# Editing a minibinder against a Caulobacter SH3 domain-containing protein

The target is an SH3 domain-containing protein from Caulobacter.

Target sequence: MPVKCKHRSLCGLALGGLAAATLLAAGPALAQPPATTPSGLPVPRYVVLKYGEVNARQGPDEQHRLLWIYKAKGLPVQVVAETREWRRICDPEGGLAWVHKRTTDGRRTAMRVQDSPLPLRASPKPESRISAYLAGRSIANLDKCEKGWCRLKADGASGWAPEDEIWGAKETPQCPEGR

Starting binder: QKYIFILNLAPDFFVPVLDDDGDDEADRARARRQQERLARPQAIVASDDDEDVDDVEDVVVVPAPDYKSDPALRIAYLAQLKQVKRRIVEQRRR

The predicted pose of the binder on its target:
């Protein structure tokens, strides 16, 4: 006597029907990821360091060892974990540390990490004329990215560069887990 | 022709705090990599002055630099400016 799926897992059709009717109304799993984080904002996400001196600690309170001091106002960093008051950030050279939320700001920047200057193009195409250069080790405002190109801006200058040539645009986690 | 050059340097955006014995090996390695990068010699000799590079005078820097606040920033700025001028000379030859 063959096993007939008497579980009526095909009555999973009924469950499937109920799930389809109810879950479609909700669809919240894809709507807003930030509801599950202490800040209400997505993790990972890019922020900037607000001040020209920011303490970077081994853990999420002031009793944890001070590892280094960031010295670059407007430095792009990626929040990879958080508590209510602290942010674990990945920096442009792969450093991981905790900073206080008060030292971060939600605006967007990008950094040319390499020492060589980066040409910025008038349009998001490699053959487009160069409208400006971003100096090596320099930070610019990040306006938007599309199809692997990002527009950078500073004081009346702007231009497009490949996303892979700057740090602060790629949305995937930038620091390996366990670092 | 005018060339626009965005300069907002963050050349060494962190200062290690390493005198504690409890530091992670990864954190010590990071500090060593920074020191090695800073110690790299610029292969510069007096004859490395390229006259074609010196002829490029139409470079506009944004924002305007404040050399008074940081002499190391001035050095980094001049090095970057020379690299931009080299790229401009190469473009003109094409």
């Amino acid at each position: 006597m063959p096993v007939k799926c008497k579980h009526r897992s095909l009555c999973g059709l009924a469950l499937g029907g109920l799930a389809a009717a109810t879950l479609l109304a909700a669809g919240p799993a894809l709507a807003q990821p930030p509801a599950t984080t202490p800040s209400g904002l997505p993790v990972p996400r890019y922020v900037v360091l607000k001040y020209g001196e920011v303490n970077a600690r081994q853990g999420p309170d002031e009793q944890h060892r001070l590892l280094w001091i960031y010295k670059a106002k407007g430095l792009p960093v990626q929040v990879v974990a958080e508590t209510r008051e602290w942010r674990r950030i990945c920096d442009p050279e792969g450093g991981l540390a905790w900073v206080h939320k008060r030292t971060t700001d939600g605006r967007r920047t990008a950094m040319r990490v390499q020492d060589s200057p980066l040409p910025l193009r008038a349009s998001p195409k490699p053959e487009s004329r160069i409208s400006a250069y971003l100096a090596g080790r320099s930070i610019a405002n990040l306006d938007k990215c599309e199809k692997g190109w990002c527009r950078l801006k500073a004081d009346g200058a702007s231009g497009w560069a490949p996303e892979d040539e700057i740090w602060g645009a790629k949305e995937t986690p930038q620091c390996p887990e366990g670092r | 022709q005018k060339y626009i050059f965005i300069l907002n340097l963050a050349p060494d955006f962190f200062v290690p705090v390493l005198d504690d014995d409890g530091d992670d090996e990864a954190d010590r390695a990071r500090a060593r990599r920074q020191q090695e990068r800073l110690a790299r010699p610029q292969a510069i000799v007096a004859s490395d002055d390229d006259e074609d590079v010196d002829d490029v005078e139409d470079v506009v820097v944004v924002p305007a630099p404040d050399y008074k606040s940081d002499p190391a920033l001035r050095i980094a700025y001049l090095a970057q400016l020379k690299q931009v001028k080299r790229r401009i000379v190469e473009q003109r030859r094409r």

All structures and binding outcomes here are computational predictions, not measurements.

## Step 1: P41Y

With P41Y, the binder outperforms the starting design in silico by a wide margin. Pro41, in its first helix, has no steady target contact, whereas Tyr41 lies against the target's Asp115 and hydrogen-bonds to it. Binder Arg37 gains a salt bridge to the same aspartate, while Asn8 loses a backbone hydrogen bond to target Ser138. The aromatic ring probably helps by covering surface that proline cannot reach. This variant becomes the current lead.

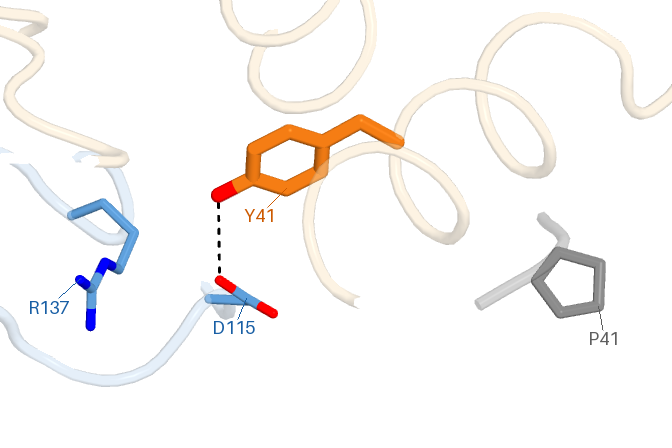
P41Y near target Asp115 and Arg137, with the old binder laid onto the new pose, the old side chain gray, the new one orange and target residues blue. In every panel, a dashed line is a polar contact in that particular model; some don't hold up in repeat predictions, and the text doesn't count them.

## Step 2: V17A+V84N+R87F

V17A+V84N+R87F greatly underperforms the current lead in silico and is dropped. In the lead, the binder's loop residue Val17 rests on target Leu66, Leu67 and Trp68. From the binder's third helix, Val84 meets target Tyr133, and Arg87 lies across target Pro117, Pro119 and Tyr133, hydrogen-bonding to the Pro117 backbone. The variant cannot be placed reliably on the target, so its contacts are unknown. Poorer packing on these hydrophobic patches is plausible, but no single edit can be blamed.

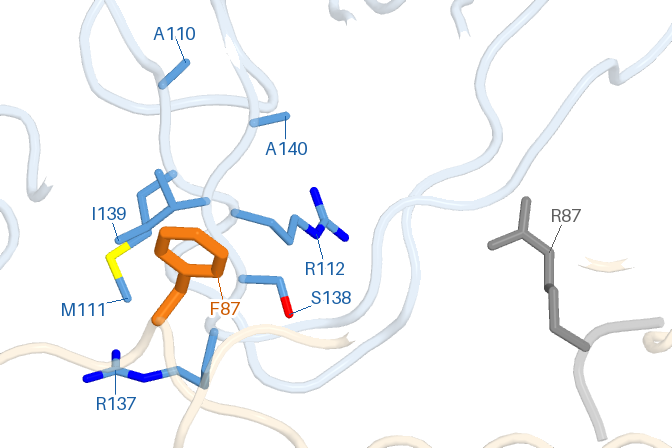
R87F, with the variant laid onto the earlier design's pose and target residues including Met111, Arg137 and Ile139.

## Step 3: F5W+N8D+L9A

The combination F5W+N8D+L9A underperforms in silico, and the lead stands. In the binder's first strand, Trp5 keeps phenylalanine's contact with target Tyr133 but trades Ala135 for Pro117. In the following loop, Asp8 retains backbone pairing with target Ile139, while Ala9 only grazes target Arg137, where leucine rested. The binder's third helix also loses hydrogen bonds to the target's Asp115 backbone. The bulkier tryptophan may disturb that helix, though its effect is not isolated.

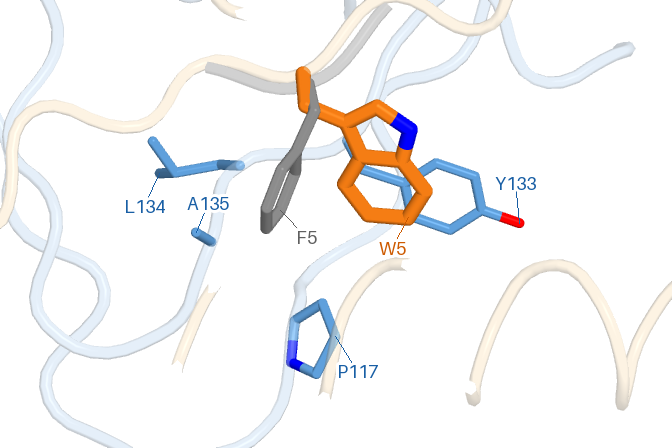
F5W beside target Pro117, Tyr133, Leu134 and Ala135.

## Step 4: Y41L

Y41L underperforms the current lead in silico. Binder Leu41 keeps neither tyrosine's packing nor its hydrogen bond with target Asp115, and the salt bridge from binder Arg37 to that aspartate disappears. Hydrophobic bulk alone seems insufficient: a flat ring with a polar edge probably suits this charged site better than a branched hydrocarbon. Tyr41 stays.

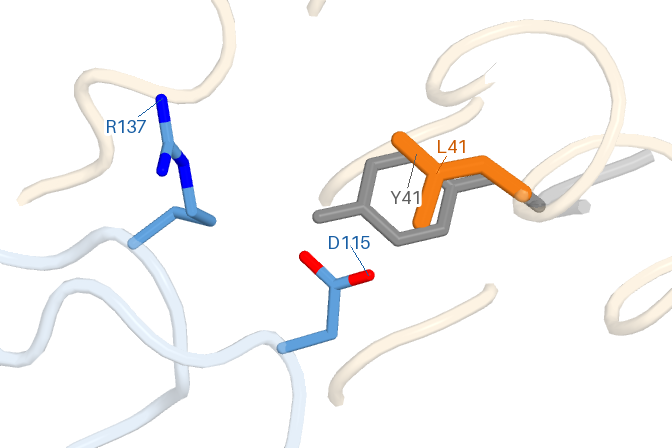
Y41L with target Asp115 and Arg137.

## Step 5: Q83L

The Q83L variant outperforms the lead in silico and takes its place. Gln83, in the binder's third helix, hydrogen-bonds to the backbone of target Asp115. Leucine gives up that bond and only brushes Asp115 and Pro117, while target Ala135 exchanges its contact with binder Phe5 for one with Val84. These contacts do not clearly explain the gain, although leucine's preference for helices may contribute.

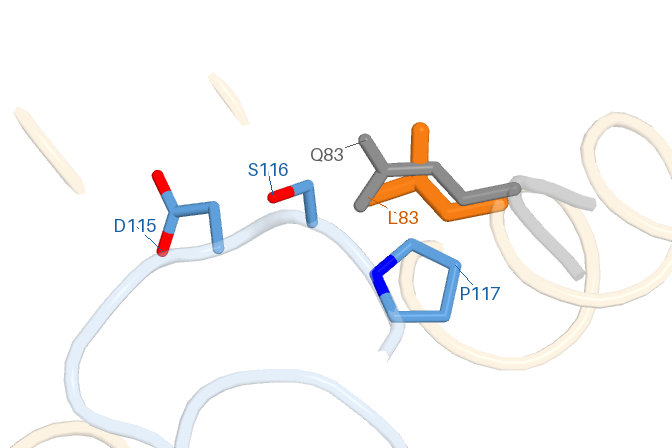
Q83L next to target Asp115, Ser116 and Pro117.

## Step 6: P63G

P63G performs on a par with the current lead in silico and is not kept. The binder's loop residue Pro63 has no lasting target contact, and glycine merely skims target Asp155. Extra flexibility at this peripheral position appears to matter little.

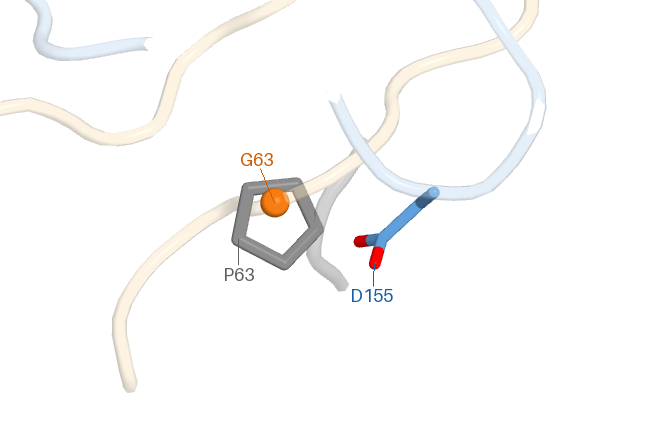
P63G near target Asp155.

## Step 7: F5V+D27P+Q91E

Together, F5V+D27P+Q91E outperform the current lead in silico, and all three edits are carried forward. In the binder's first helix, Asp27 forms a salt bridge with target Arg65; Pro27 instead settles against target Leu67 and Trp68, suitable partners for its nonpolar ring. In the third helix, Glu91 keeps glutamine's contact with target Ile130 and adds Tyr133. Binder Val5, smaller than phenylalanine, scarcely reaches that tyrosine. The new packing may outweigh what is lost, but the credit cannot be divided among the edits.

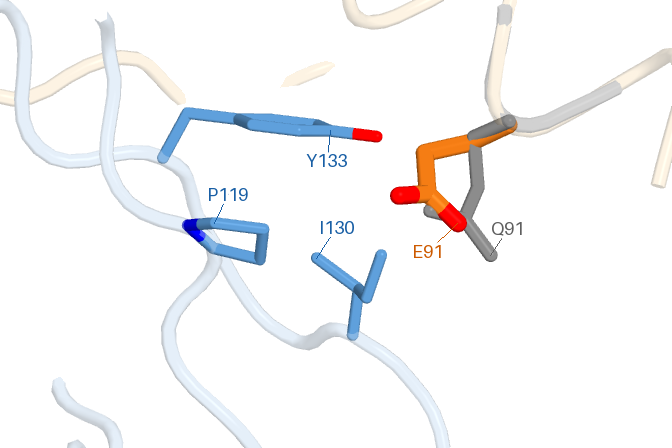
Q91E with target Pro119, Ile130 and Tyr133.

## Step 8: V15E

V15E leaves performance in silico essentially unchanged, so valine remains. In the binder's second strand, Glu15 preserves the backbone pairing with target Ile69 and the contact with Lys71, and adds a salt bridge to that lysine. The cost of drawing charged groups out of water may cancel their attraction.

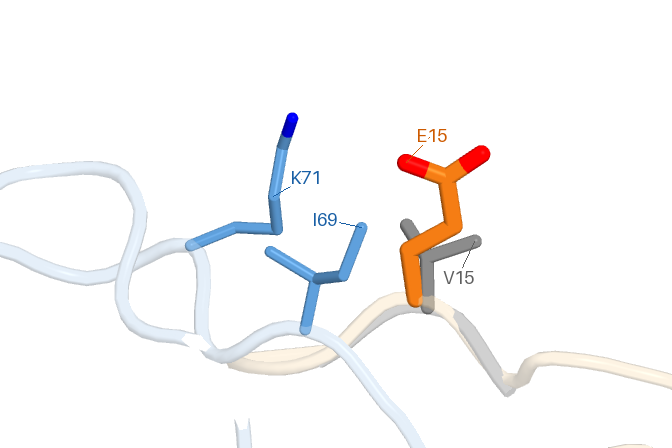
V15E beside target Ile69 and Lys71.

## Step 9: N8K

With N8K, the binder roughly matches the lead in silico. Like asparagine, Lys8 pairs its loop backbone with target Ile139. It also leans on that residue and hydrogen-bonds to the backbone of target Lys73. These additions bring no clear predicted benefit, and the edit is set aside.

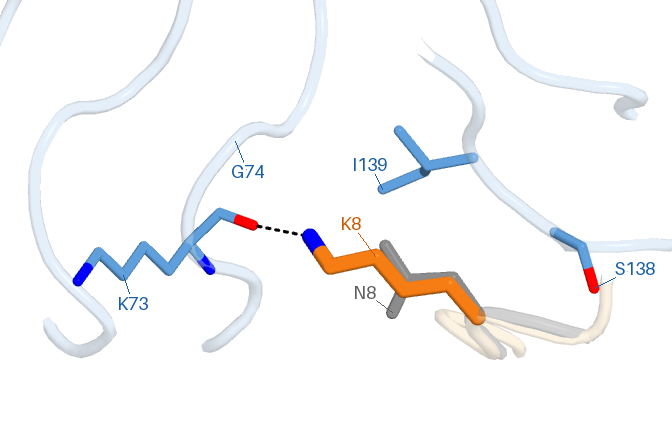
N8K among target Lys73, Gly74, Ser138 and Ile139.

## Step 10: N8S

N8S also ties with the current lead in silico and is not adopted. Binder Ser8 maintains the backbone pairing with target Ile139, engages that residue further and gains a backbone hydrogen bond to target Ser138. Since asparagine, lysine and serine fare alike, this position probably works mainly through its backbone.

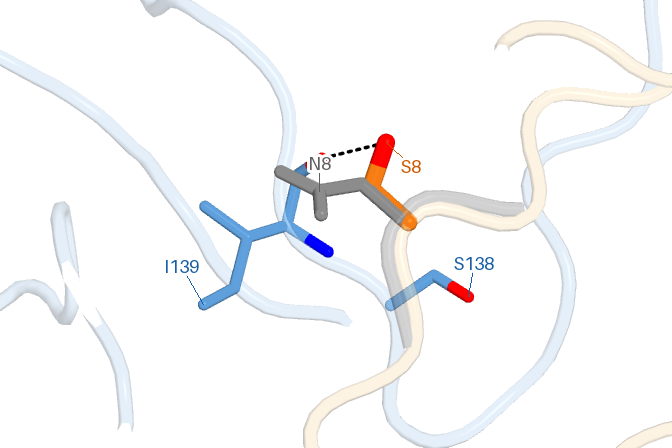
N8S alongside target Ser138 and Ile139.

## Step 11: D24Q

The D24Q edit makes little difference in silico. The binder's loop residue Asp24 hydrogen-bonds to target Gln58, whereas the longer, neutral Gln24 lies against target Arg65. This looks like an even exchange, and the lead keeps aspartate.

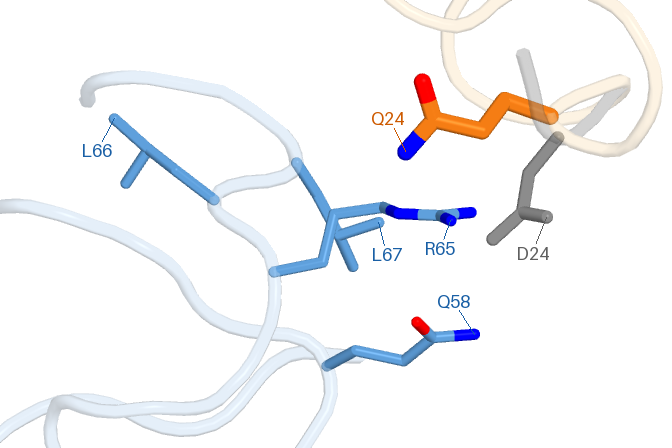
D24Q with target Gln58, Arg65, Leu66 and Leu67.

## Step 12: F14A+V17I+V53L

F14A+V17I+V53L comes out level with the lead in silico and is not retained. Despite losing its ring, Ala14 in the binder's second strand still meets target Trp68 and Tyr70, and binder Ala26 now reaches Trp68 too. Binder Ile17 adds target Ile69 to valine's contacts, while position 53, in the second helix, has no steady contact before or after. The phenylalanine ring may be dispensable, or the other edits may offset its loss.

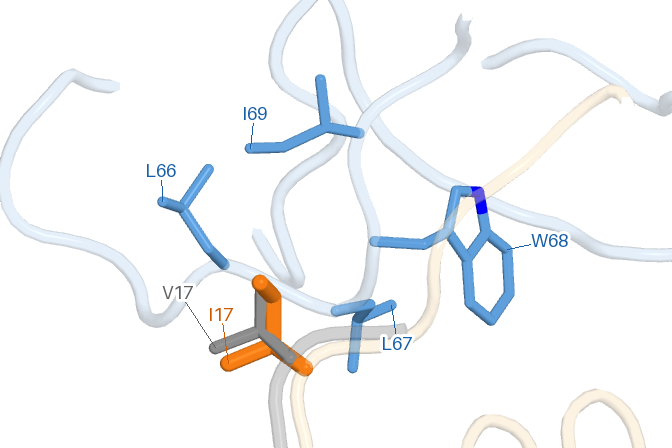
V17I within the combined variant, with target Leu66, Leu67, Trp68 and Ile69.

## Step 13: V17I

On its own, V17I is neutral in silico. Binder Ile17 again reaches target Ile69 while preserving valine's hydrophobic contacts and backbone pairing with target Leu67. Valine apparently covers this patch well enough, and it stays. Isoleucine is therefore unlikely to have masked a large penalty from F14A in the previous step.

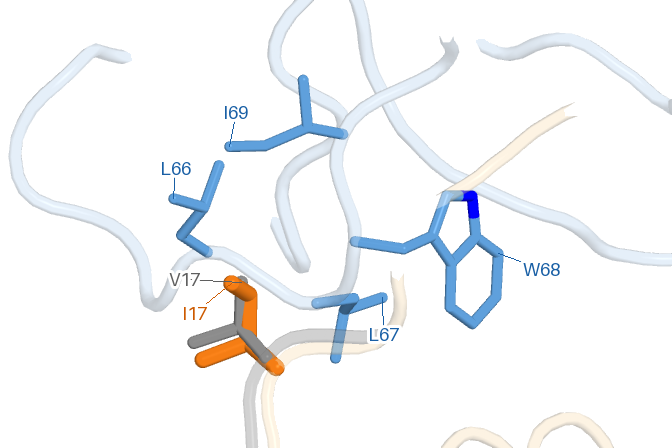
V17I alone against target Leu66, Leu67, Trp68 and Ile69.

## Step 14: N8S+L9Y+F14A

In silico, N8S+L9Y+F14A does about as well as the current lead, which stands. Binder Ser8 swaps backbone pairing with target Ile139 for other hydrogen bonds, and Tyr9 leaves leucine's place on target Arg137 to graze Ser138. Binder Ala10 loses its hold on target Arg137 and Ile139, but binder Pro11 moves against that arginine. Binder Ala14 again meets target Trp68 and Tyr70. The loop seems able to rearrange at little net cost.

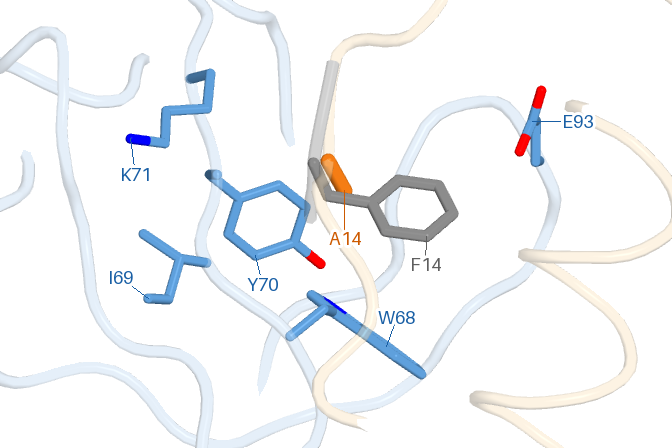
F14A with target residues including Trp68, Tyr70 and Glu93.

## Step 15: R40E

R40E neither outperforms nor underperforms the lead in silico. In the binder's first helix, Arg40 forms a salt bridge with target Asp115, and Glu40 puts a like charge there instead. Solvent may screen the repulsion, or a new hydrogen bond from binder Gln80 to Asp115 may compensate. Arginine stays, though its salt bridge appears dispensable.

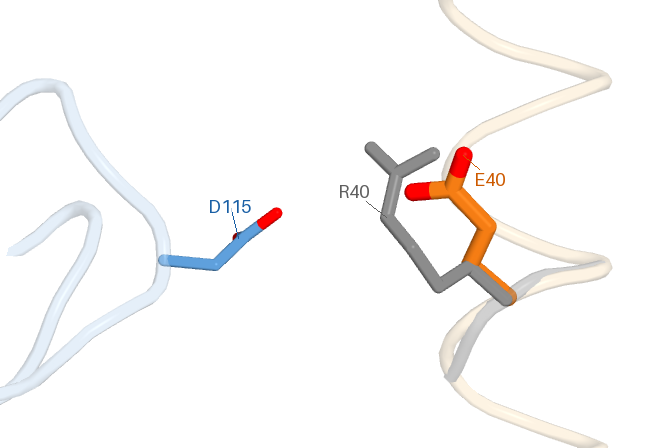
R40E next to target Asp115.

## Step 16: L9Y+P16I+R30N

The L9Y+P16I+R30N variant keeps pace with the lead in silico without replacing it. Here binder Tyr9 rests on target Arg137, as leucine does. In the second strand, Ile16 turns proline's faint contact into packing with target Leu66 and Leu67 and a backbone hydrogen bond to Leu67. In the first helix, the short, neutral Asn30 loses arginine's salt bridges to target Asp91 and Glu93 and most of its contact with Trp68. Binder Phe13 also loses contacts with target Lys71 and Leu75. Gains and losses may balance.

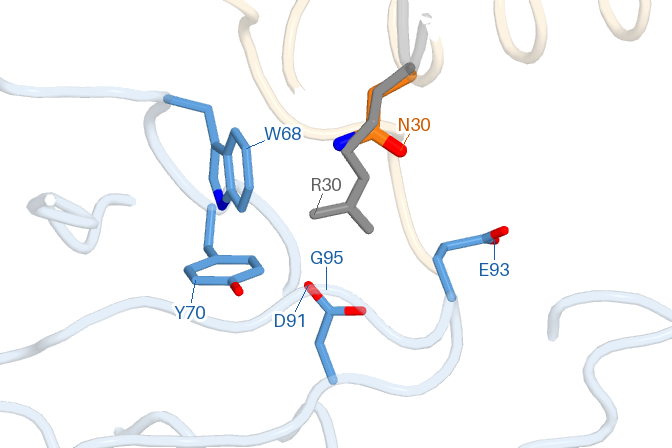
R30N with target residues including Trp68, Asp91 and Glu93.

## Step 17: A10Q+P11L+Y41H

A10Q+P11L+Y41H yields no clear change in silico and is not carried forward. The binder's loop residues Gln10 and Leu11 preserve their backbone hydrogen bonds to target Arg137, and Gln10 adds contact with target Ala72. Binder His41 still lies against target Asp115 but lacks tyrosine's hydrogen bond. Ring packing may thus matter more than that bond, although the accompanying edits could be compensating.

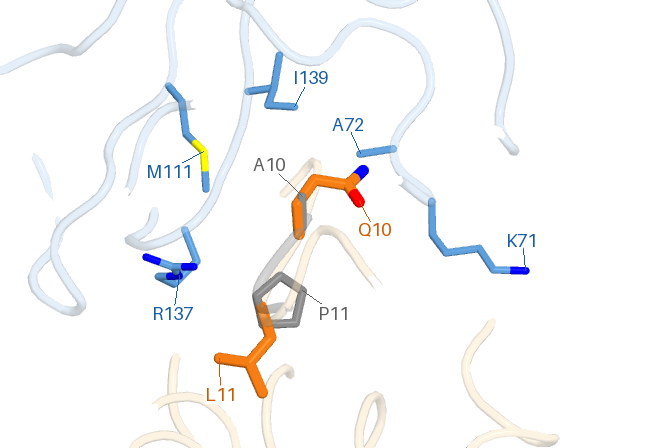
A10Q+P11L among target Lys71, Ala72, Met111, Arg137 and Ile139.

## The final design: F5V+D27P+P41Y+Q83L+Q91E

The best design is the lead from step 7, which far outperforms the start in silico and has a confidently predicted interface.

Final binder: QKYIVILNLAPDFFVPVLDDDGDDEAPRARARRQQERLARYQAIVASDDDEDVDDVEDVVVVPAPDYKSDPALRIAYLAQLKLVKRRIVEERRR

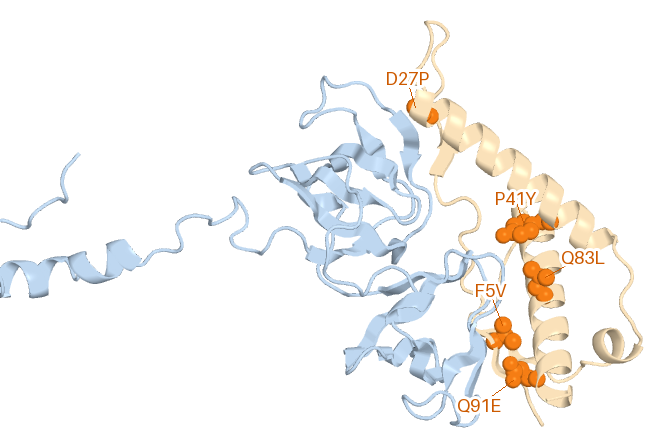
The final complex, with the target pale blue, the binder pale orange and side chains that differ from the start as orange spheres.

## What this target wants from a binder

The predictions favor an interface built on backbone pairing. Binder Ile4, Ile6, Asn8 and Ala10 follow the target from Tyr133 to Ile139, while binder Phe13, Val15 and Val17 pair with target Lys71, Ile69 and Leu67. Hydrophobic side chains reinforce this frame: binder Ile6 sits against target Leu134, and binder Phe13 among target Tyr70, Leu75 and Met111, though neither is varied here. Valine and isoleucine serve equally at binder position 17.

On the binder's helices, the clearest predicted preference is for a polar aromatic ring at position 41, facing target Asp115, with tyrosine best supported. Leucine is favored over glutamine at 83, and Val5, Pro27 and Glu91 are favored as a set. Binder Val84 and Arg87 supply nonpolar surface over target Pro117 and Tyr133.

The predictions disfavor proline or leucine at binder position 41, the combination F5W+N8D+L9A and, strongly, V17A+V84N+R87F. Extra polar contacts from binder positions 8 and 15 bring no evident gain in predicted binding.